# Editing a minibinder against a peptidyl-prolyl cis-trans isomerase

The target is a eukaryotic peptidyl-prolyl cis-trans isomerase.

Target sequence: MSGIPPDTWQPPTVALETTMGTVVVELYWKHAPRTCKNFAELARRGYYNNTKFHRIIKDFMVQGGDPTGTGRGGASIYGKQFEDELNPELKFTGAGILAMANAGPDTNGSQFFLTLGPTQWLDGKHSIFGRVYQGMGVLNRIGMVETNGQDRPADDIKIVRATVPN

Starting binder: MSKRERADAIQKELTQRFLKLYRKYPDTPGMTLSPGLEFHEINVEDIELPDDAEEEQKEMVKELKKLLKKLKKAIKKVKKSE

This is the structural model for those sequences.
């Protein structure tokens, strides 16, 4: 028994209640089922609760999902890392795209990012597994916060609670 | 400044210059800046500009390549110190 949910469990969304408001993301189960399962199950376990958006780069992306808050942590439900799910139909054409952060091919853990605009140089390099469904205004405000020289928010921005629908 | 803070600062400068190049010259071939777990995966070494590229674009690429060399040295020091 691995603690991995069955393939029939596919919640369509995850709500990220942040210190600046709620962002609801829609998951692309058809295109990236393993990545969606990881993200949804980590959310269900409370793994993302009280985690920081530790790296925010204006006009690029907002990155989080590291329970250590350092940028060096996080693991998947499958183990430390898992394989990419790259689909040529999904491209970084605009803001609000949900994708996995990584350290090269097949190194997905728990860290993810949400785009603040087109970033098509990322096409084929990060698993896209969803998009902002509600709360794009919240995400835009998060993307405008003051950051220090390491792109860390001057005042912490946190996921208070990540939830899946019942 | 810690070795990690130094590497992070170099990565921030490189990222800002990368985004400036993309905004002005979006068709620049061979650009890679990927959000990483610890450091962004960055590759600008393979950028080859046509002979008739604007001098500003050529200079921006030259500076990016210089910063990437600096970042690679800084990351190596971080990994040695753990």
């Amino acid at each position: 028994m691995s603690g991995i949910p069955p393939d029939t469990w596919q919640p369509p969304t995850v709500a990220l209640e942040t210190t600046m408001g709620t962002v609801v993301v829609e998951l692309y189960w058809k295109h990236a089922p393993r990545t969606c399962k990881n993200f949804a199950e980590l959310a269900r376990r409370g793994y993302y609760n009280n985690t920081k958006f530790h790296r925010i780069i204006k006009d690029f992306m907002v990155q989080g999902g590291d329970p250590t808050g350092t940028g060096r942590g996080g693991a998947s439900i499958y183990g430390k890392q898992f394989e990419d799910e790259l689909n040529p139909e999904l491209k970084f054409t605009g803001a609000g795209i949900l994708a996995m952060a990584n350290a090269g091919p097949d190194t997905n853990g728990s860290q993810f990012f949400l785009t603040l605009g087109p970033t098509q140089w990322l096409d084929g390099k990060h698993s896209i597994f969803g998009r902002v469904y509600q709360g794009m205004g919240v995400l835009n405000r998060i993307g405008m916060v003051e950051t220090n020289g390491q792109d860390r928010p001057a005042d912490d921005i946190k996921i208070v609670r990540a939830t899946v629908p019942n | 400044m810690s070795k990690r803070e130094r590497a992070d600062a170099i990565q921030k400068e490189l990222t800002q210059r990368f985004l400036k190049l993309y905004r002005k010259y979006p068709d620049t071939p061979g650009m890679t800046l990927s959000p990483g777990l610890e450091f962004h995966e960055i590759n600008v070494e393979d950028i080859e500009l046509p002979d008739d590229a604007e001098e500003e674009q050529k200079e921006m690429v030259k500076e990016l390549k210089k910063l990437l060399k600096k970042l690679k040295k800084a990351i190596k020091k971080v990994k040695k110190s753990e």

Every structure and binding outcome here is a computed prediction, untested by experiment.

## Round 1: D8H

Q: The binder's Asp8, in its first helix, rests against target Gln150. What does histidine do there?

A: The design is predicted to bind more tightly, and D8H enters the incumbent, the best design so far. His8 touches the same glutamine, while binder Leu37 gains a backbone hydrogen bond to target Arg55. Removing a negative charge near target Asp151 may help.

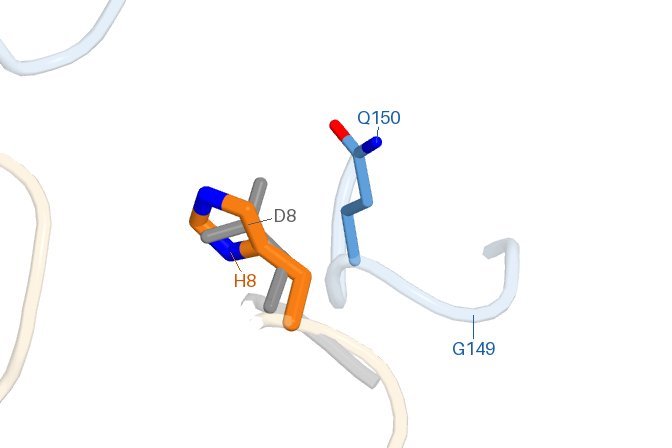
D8H beside target Gly149 and Gln150, with the old side chain gray, the new one orange and target residues blue. Each close-up shows one of several predicted models, with close polar atoms joined by dashes; some don't hold up in repeat predictions, and the text doesn't count them.

## Round 2: T32W

Q: Thr32, on the binder's first strand, touches target Lys125. How does a much larger tryptophan fare?

A: It scores about level with the incumbent, which stays. Trp32 meets the same lysine and finds no new partner, so the extra bulk seems to add little.

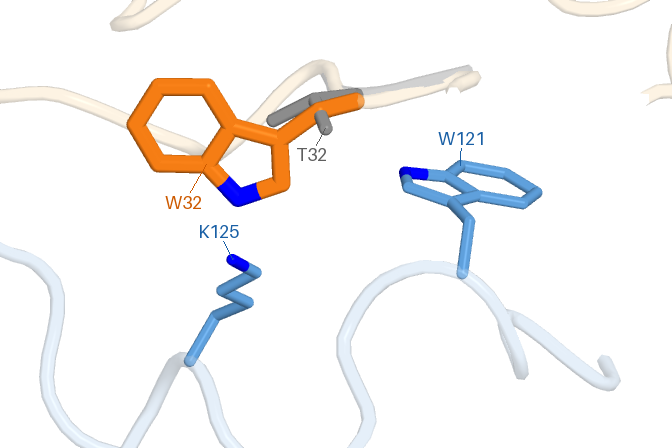
T32W with target Trp121 and Lys125.

## Round 3: L33R

Q: Binder Leu33 lies against target Phe60, and its backbone hydrogen-bonds to target Trp121. What happens with arginine?

A: Predicted binding is far weaker. Arg33 keeps both contacts and also leans on Trp121, so lost contacts at this position are not the explanation. A charge may be costly to bury against this largely nonpolar patch.

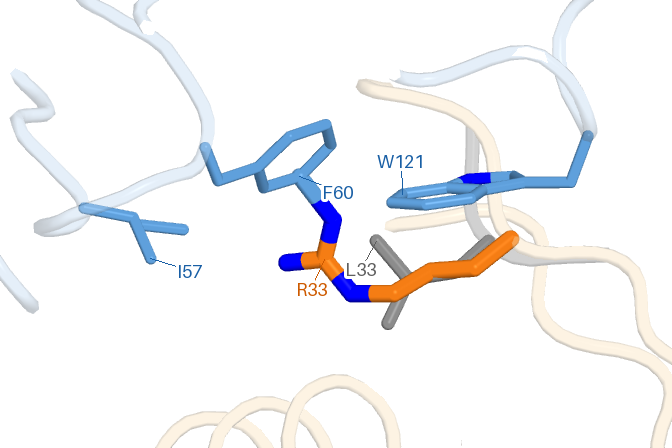
L33R with target Ile57, Phe60 and Trp121.

## Round 4: S34D

Q: Next along the binder strand, Ser34 touches target His126 and hydrogen-bonds to it. What if it becomes aspartate?

A: The variant scores far below the incumbent. Asp34 contacts target Leu122, Lys125 and His126, but the hydrogen bond is gone, as is the backbone bond from binder Pro35 to target Asn102. The larger, charged group probably nudges the adjoining loop out of place.

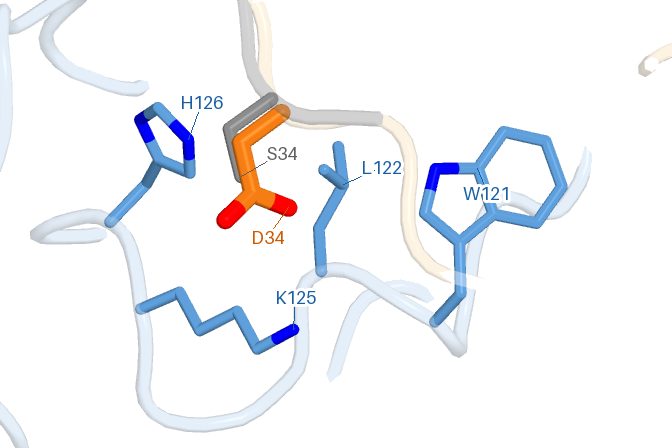
S34D with target Trp121, Leu122, Lys125 and His126.

## Round 5: L19R

Q: Leu19, on the binder's first helix, sits against target Phe60 and Trp121. How does arginine compare?

A: By the model, this design is much less likely to bind. It cannot be placed reliably on the target, so there are no new contacts to read. Presumably the two aromatic rings need a hydrophobic partner here.

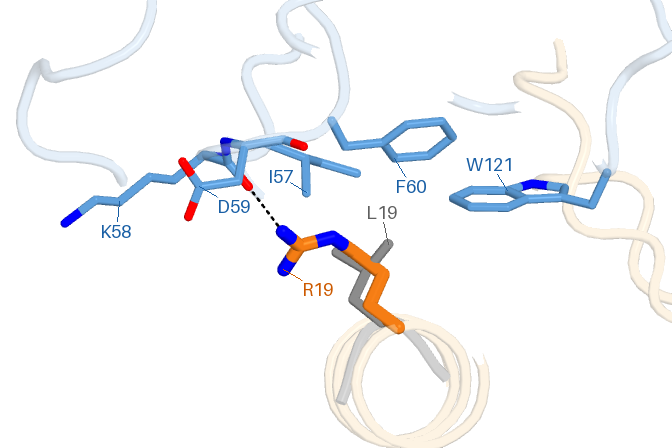
L19R with target Ile57, Asp59, Phe60 and Trp121.

## Round 6: L37F

Q: In the binder's loop, Leu37 touches target Asn102, Ala103 and Gln111, and its backbone bonds to target Arg55. What does phenylalanine change?

A: Predicted binding becomes far tighter, and L37F joins the incumbent. Phe37 keeps the Arg55 bond and the contacts with Asn102 and Ala103. With no new partner, the contacts don't explain the gain, though a broad, flat ring may fill the space better.

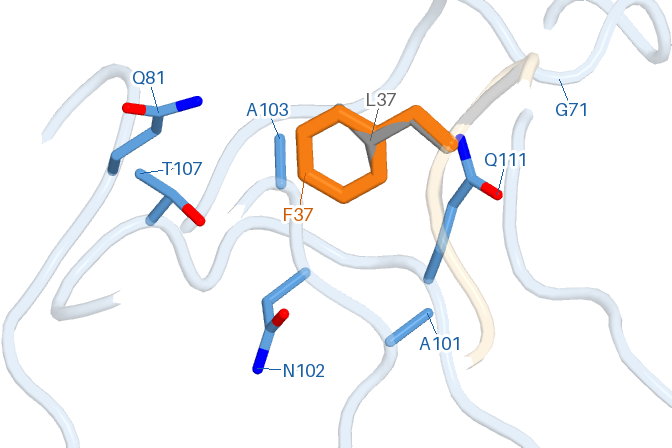
L37F with target Ala101, Asn102, Ala103 and Gln111.

## Round 7: P35E

Q: Binder Pro35 nestles among target Phe60, Met61, Phe113, Leu122 and His126, with a backbone bond to target Asn102. What does glutamate do in this pocket?

A: The score falls far below the incumbent's. Glu35 forms a salt bridge with target Arg55 but stops packing against Phe113, Leu122 and His126. The ion pair apparently cannot repay the loss of a snug, nonpolar ring.

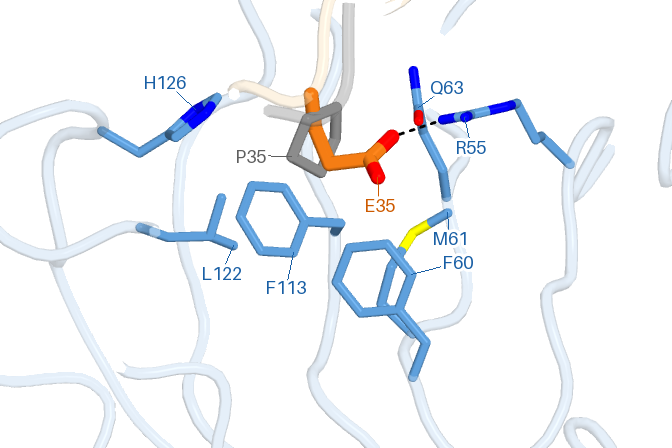
P35E with target Arg55, Phe60, Met61, Phe113, Leu122 and His126.

## Round 8: P35K

Q: What about the opposite charge, with lysine replacing binder Pro35 in the same hydrophobic pocket?

A: This design is predicted to bind far more weakly, and the model finds no dependable arrangement for the complex. The pocket seems poorly suited to a flexible, charged side chain of either sign.

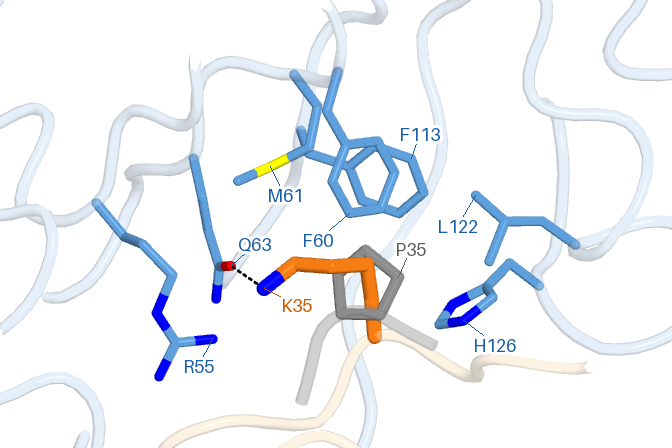
P35K with target Arg55, Phe60, Met61 and Phe113.

## Round 9: L33V+E41N

Q: Binder Leu33 contacts target Phe60 and Trp121, while Glu41, on the binder's second strand, touches target Ala103. How do valine and asparagine fare together?

A: The pair scores above the incumbent, and both edits carry forward. Val33 gives up Phe60 but keeps its backbone bond to Trp121, which binder Thr32 now touches too. Asn41 stays against Ala103 and hydrogen-bonds to both the backbone and side chain of target Asn102. Those bonds plausibly help, but neither edit is tested alone.

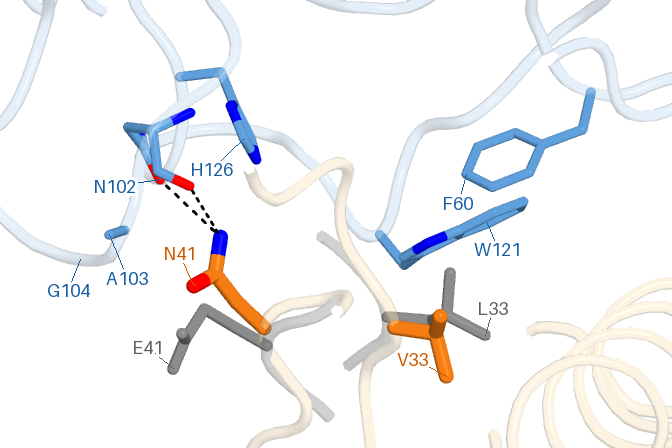
L33V+E41N with target Phe60, Asn102, Ala103 and Trp121.

## Round 10: Y22L

Q: Tyr22, on the binder's first helix, leans on target Trp121. What is the effect of leucine?

A: The model rates it less likely to bind. Leu22 still reaches Trp121, so the difference may lie in how well they fit: an aromatic ring offers tryptophan a broader surface.

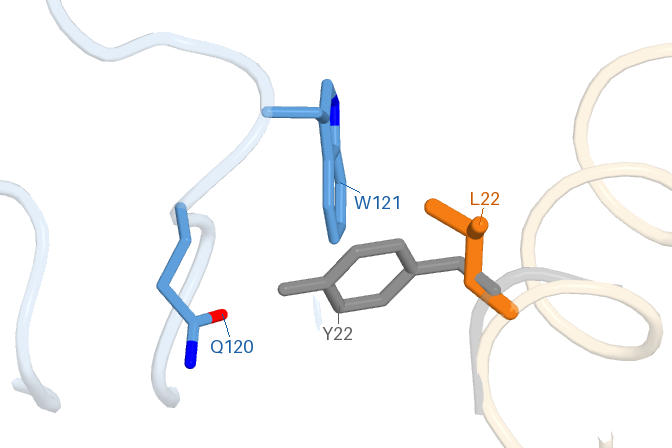
Y22L with target Gln120 and Trp121.

## Round 11: E5H

Q: Glu5, near the start of the binder, only grazes target Gln150. What does histidine bring?

A: Predicted binding is essentially unchanged, and the incumbent stands. His5 packs against Gln150 and hydrogen-bonds to it. At the rim of an interface, such a bond may simply replace one made with water.

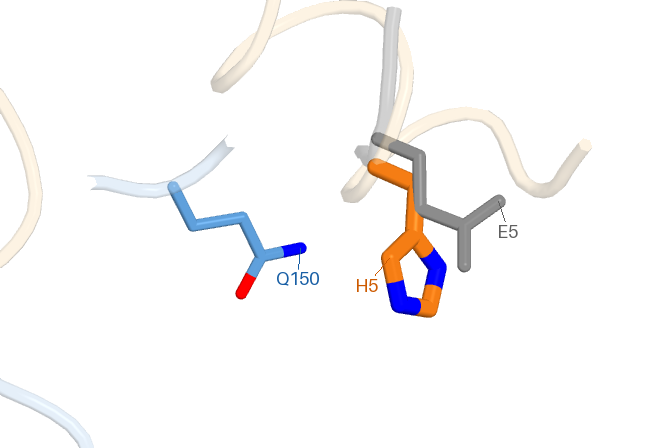
E5H with target Gln150.

## Round 12: G36A+F37A

Q: Binder Gly36 bonds through its backbone to target Arg55 and Gln63, and Phe37 covers target Asn102, Ala103 and Gln111. What if both become alanine?

A: The result scores far below the incumbent. The backbone bonds to Arg55 and Gln63 survive, but position 37 loses its packing, and binder Ser34 loses its bond to target His126. The missing ring, the added methyl at 36, or both could be responsible.

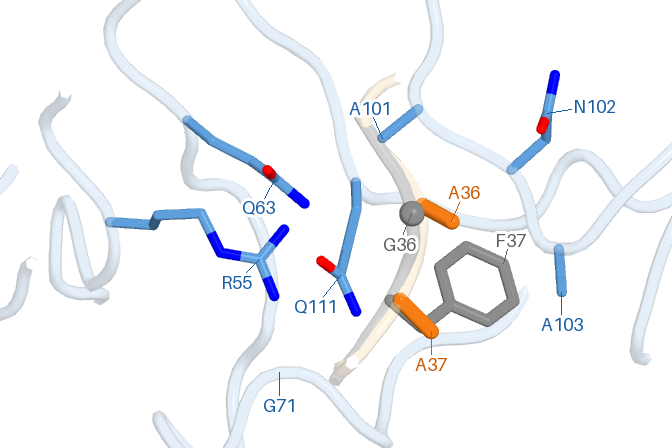
G36A+F37A with target Arg55, Gln63, Asn102, Ala103 and Gln111.

## Round 13: Q11L+R23L

Q: On the binder's first helix, Gln11 just brushes target Arg55, and Arg23 brushes target Asp59. How do two leucines fare?

A: They are predicted to bind more weakly. Neither leucine holds a lasting contact with the target. Faint polar interactions may have been traded for exposed hydrophobic surface, though the two effects cannot be separated.

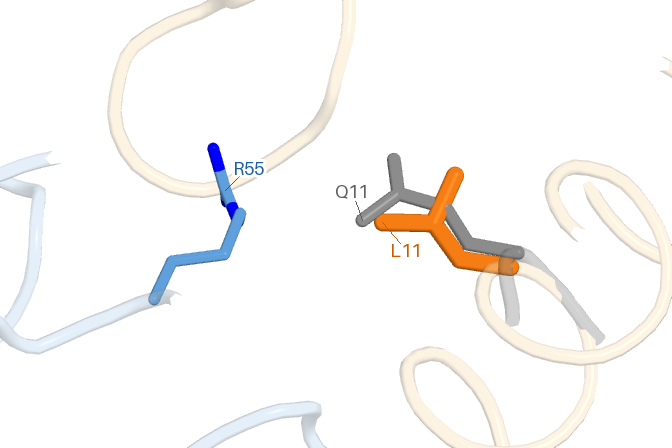
Q11L with target Arg55.

## Round 14: K12Y+E38Q

Q: Binder Lys12 forms a salt bridge with target Asp151, and binder Glu38 forms one with target Arg72. What happens with tyrosine and glutamine?

A: The design is far less likely to bind, by the model. Tyr12 still touches target Gly149 and Asp151, and Gln38 keeps its backbone bonds to target Arg55 and Gly71. Both salt bridges vanish, which probably explains the drop, though their individual shares are unknown.

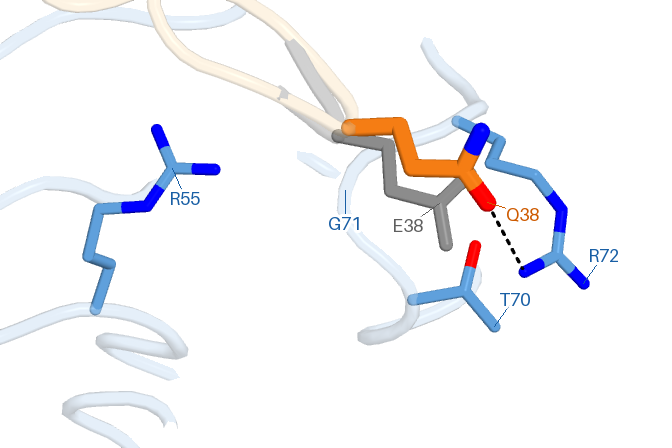
E38Q with target Arg55, Gly71 and Arg72.

## Round 15: P35F

Q: Binder Pro35 is surrounded by nonpolar target residues, including Phe60, Met61 and Phe113. How does phenylalanine do in its place?

A: It scores far below the incumbent, and its placement on the target is uncertain. Hydrophobicity alone seems insufficient. All three replacements suggest a need for proline's compact ring and constrained backbone, which makes sense for an enzyme that acts on proline.

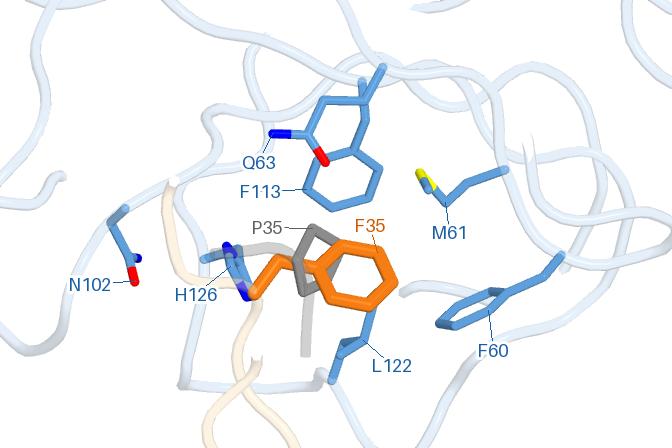
P35F with target Phe60, Met61, Phe113, Leu122 and His126.

## Round 16: G36N

Q: Binder Gly36 holds target Arg55 and Gln63 using only its backbone. What does asparagine do here?

A: Predicted binding weakens sharply. Asn36 keeps those bonds and adds contact with target Asn102 and Ala103. However, binder Ser34 loses its bond to target His126, and binder Asn41 its bond to the Asn102 backbone. The same losses appear with G36A+F37A, suggesting that a side chain at 36 shifts the loop.

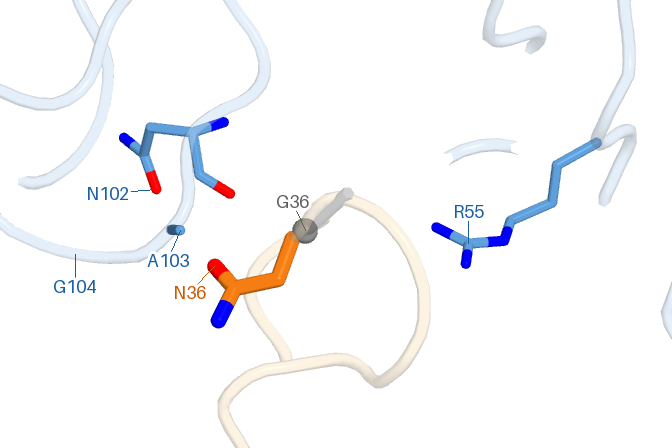
G36N with target Arg55, Asn102 and Ala103.

## Round 17: Q11R+N41E

Q: Binder Gln11 grazes target Arg55, and binder Asn41 hydrogen-bonds to target Asn102. What follows from arginine at 11 and a return to glutamate at 41?

A: The pair scores far below the incumbent. Arg11 puts a positive charge near Arg55, which loses its bonds to the backbone of binder Gly36 and Phe37. Glu41 has no stable target contact. Repulsion and the missing Asn102 bonds may both contribute.

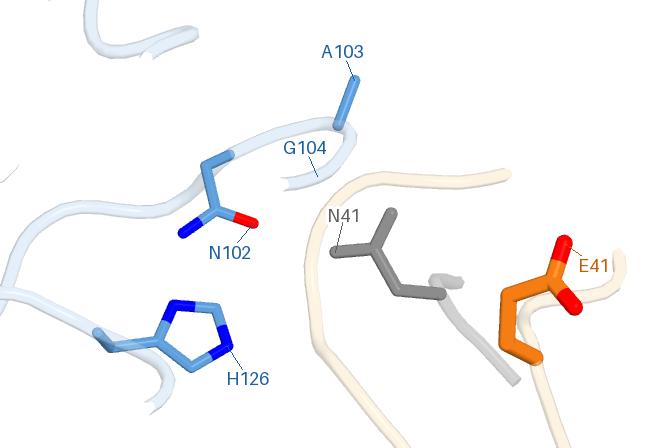
N41E with target Asn102, Ala103 and Gly104.

## The resulting design

The best design carries D8H+L33V+L37F+E41N and is predicted to bind far more tightly than the starting binder, with a confidently modelled interface.

Final binder: MSKRERAHAIQKELTQRFLKLYRKYPDTPGMTVSPGFEFHNINVEDIELPDDAEEEQKEMVKELKKLLKKLKKAIKKVKKSE

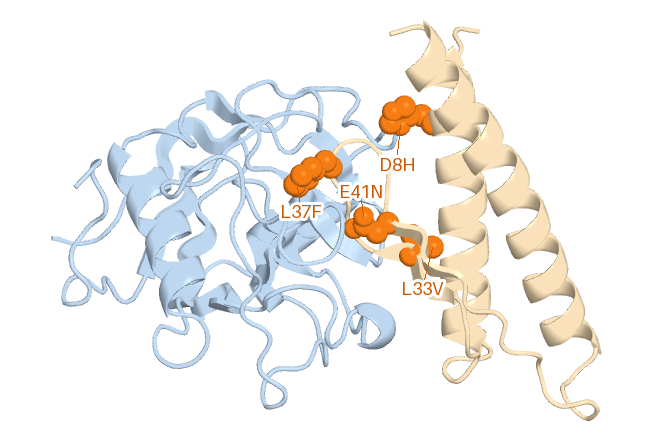
The whole final complex, with the target pale blue, the binder pale orange and the changed side chains as orange spheres.

## What this target wants

Above all, the predictions favor the binder's Ser34-Pro35-Gly36-Phe37 stretch. Serine bonds to target His126, proline fills the hydrophobic pocket, glycine presents its backbone to target Arg55 and Gln63, and phenylalanine lies against target Asn102 and Ala103.

Around that core, they favor hydrophobic Leu19 and aromatic Tyr22 on the binder facing target Trp121, and histidine over aspartate at binder position 8. Binder Val33 and Asn41 are supported as a pair, as are Lys12 and Glu38 with their salt bridges to target Asp151 and Arg72.

The model disfavors replacing binder Pro35 or Gly36, putting arginine at 19 or 33, and putting aspartate at 34. Positive charge near target Arg55 and leucines at 11 and 23 also look risky, though that evidence comes from paired edits. A larger side chain at binder position 32 or an extra hydrogen bond at 5 brings no clear predicted gain.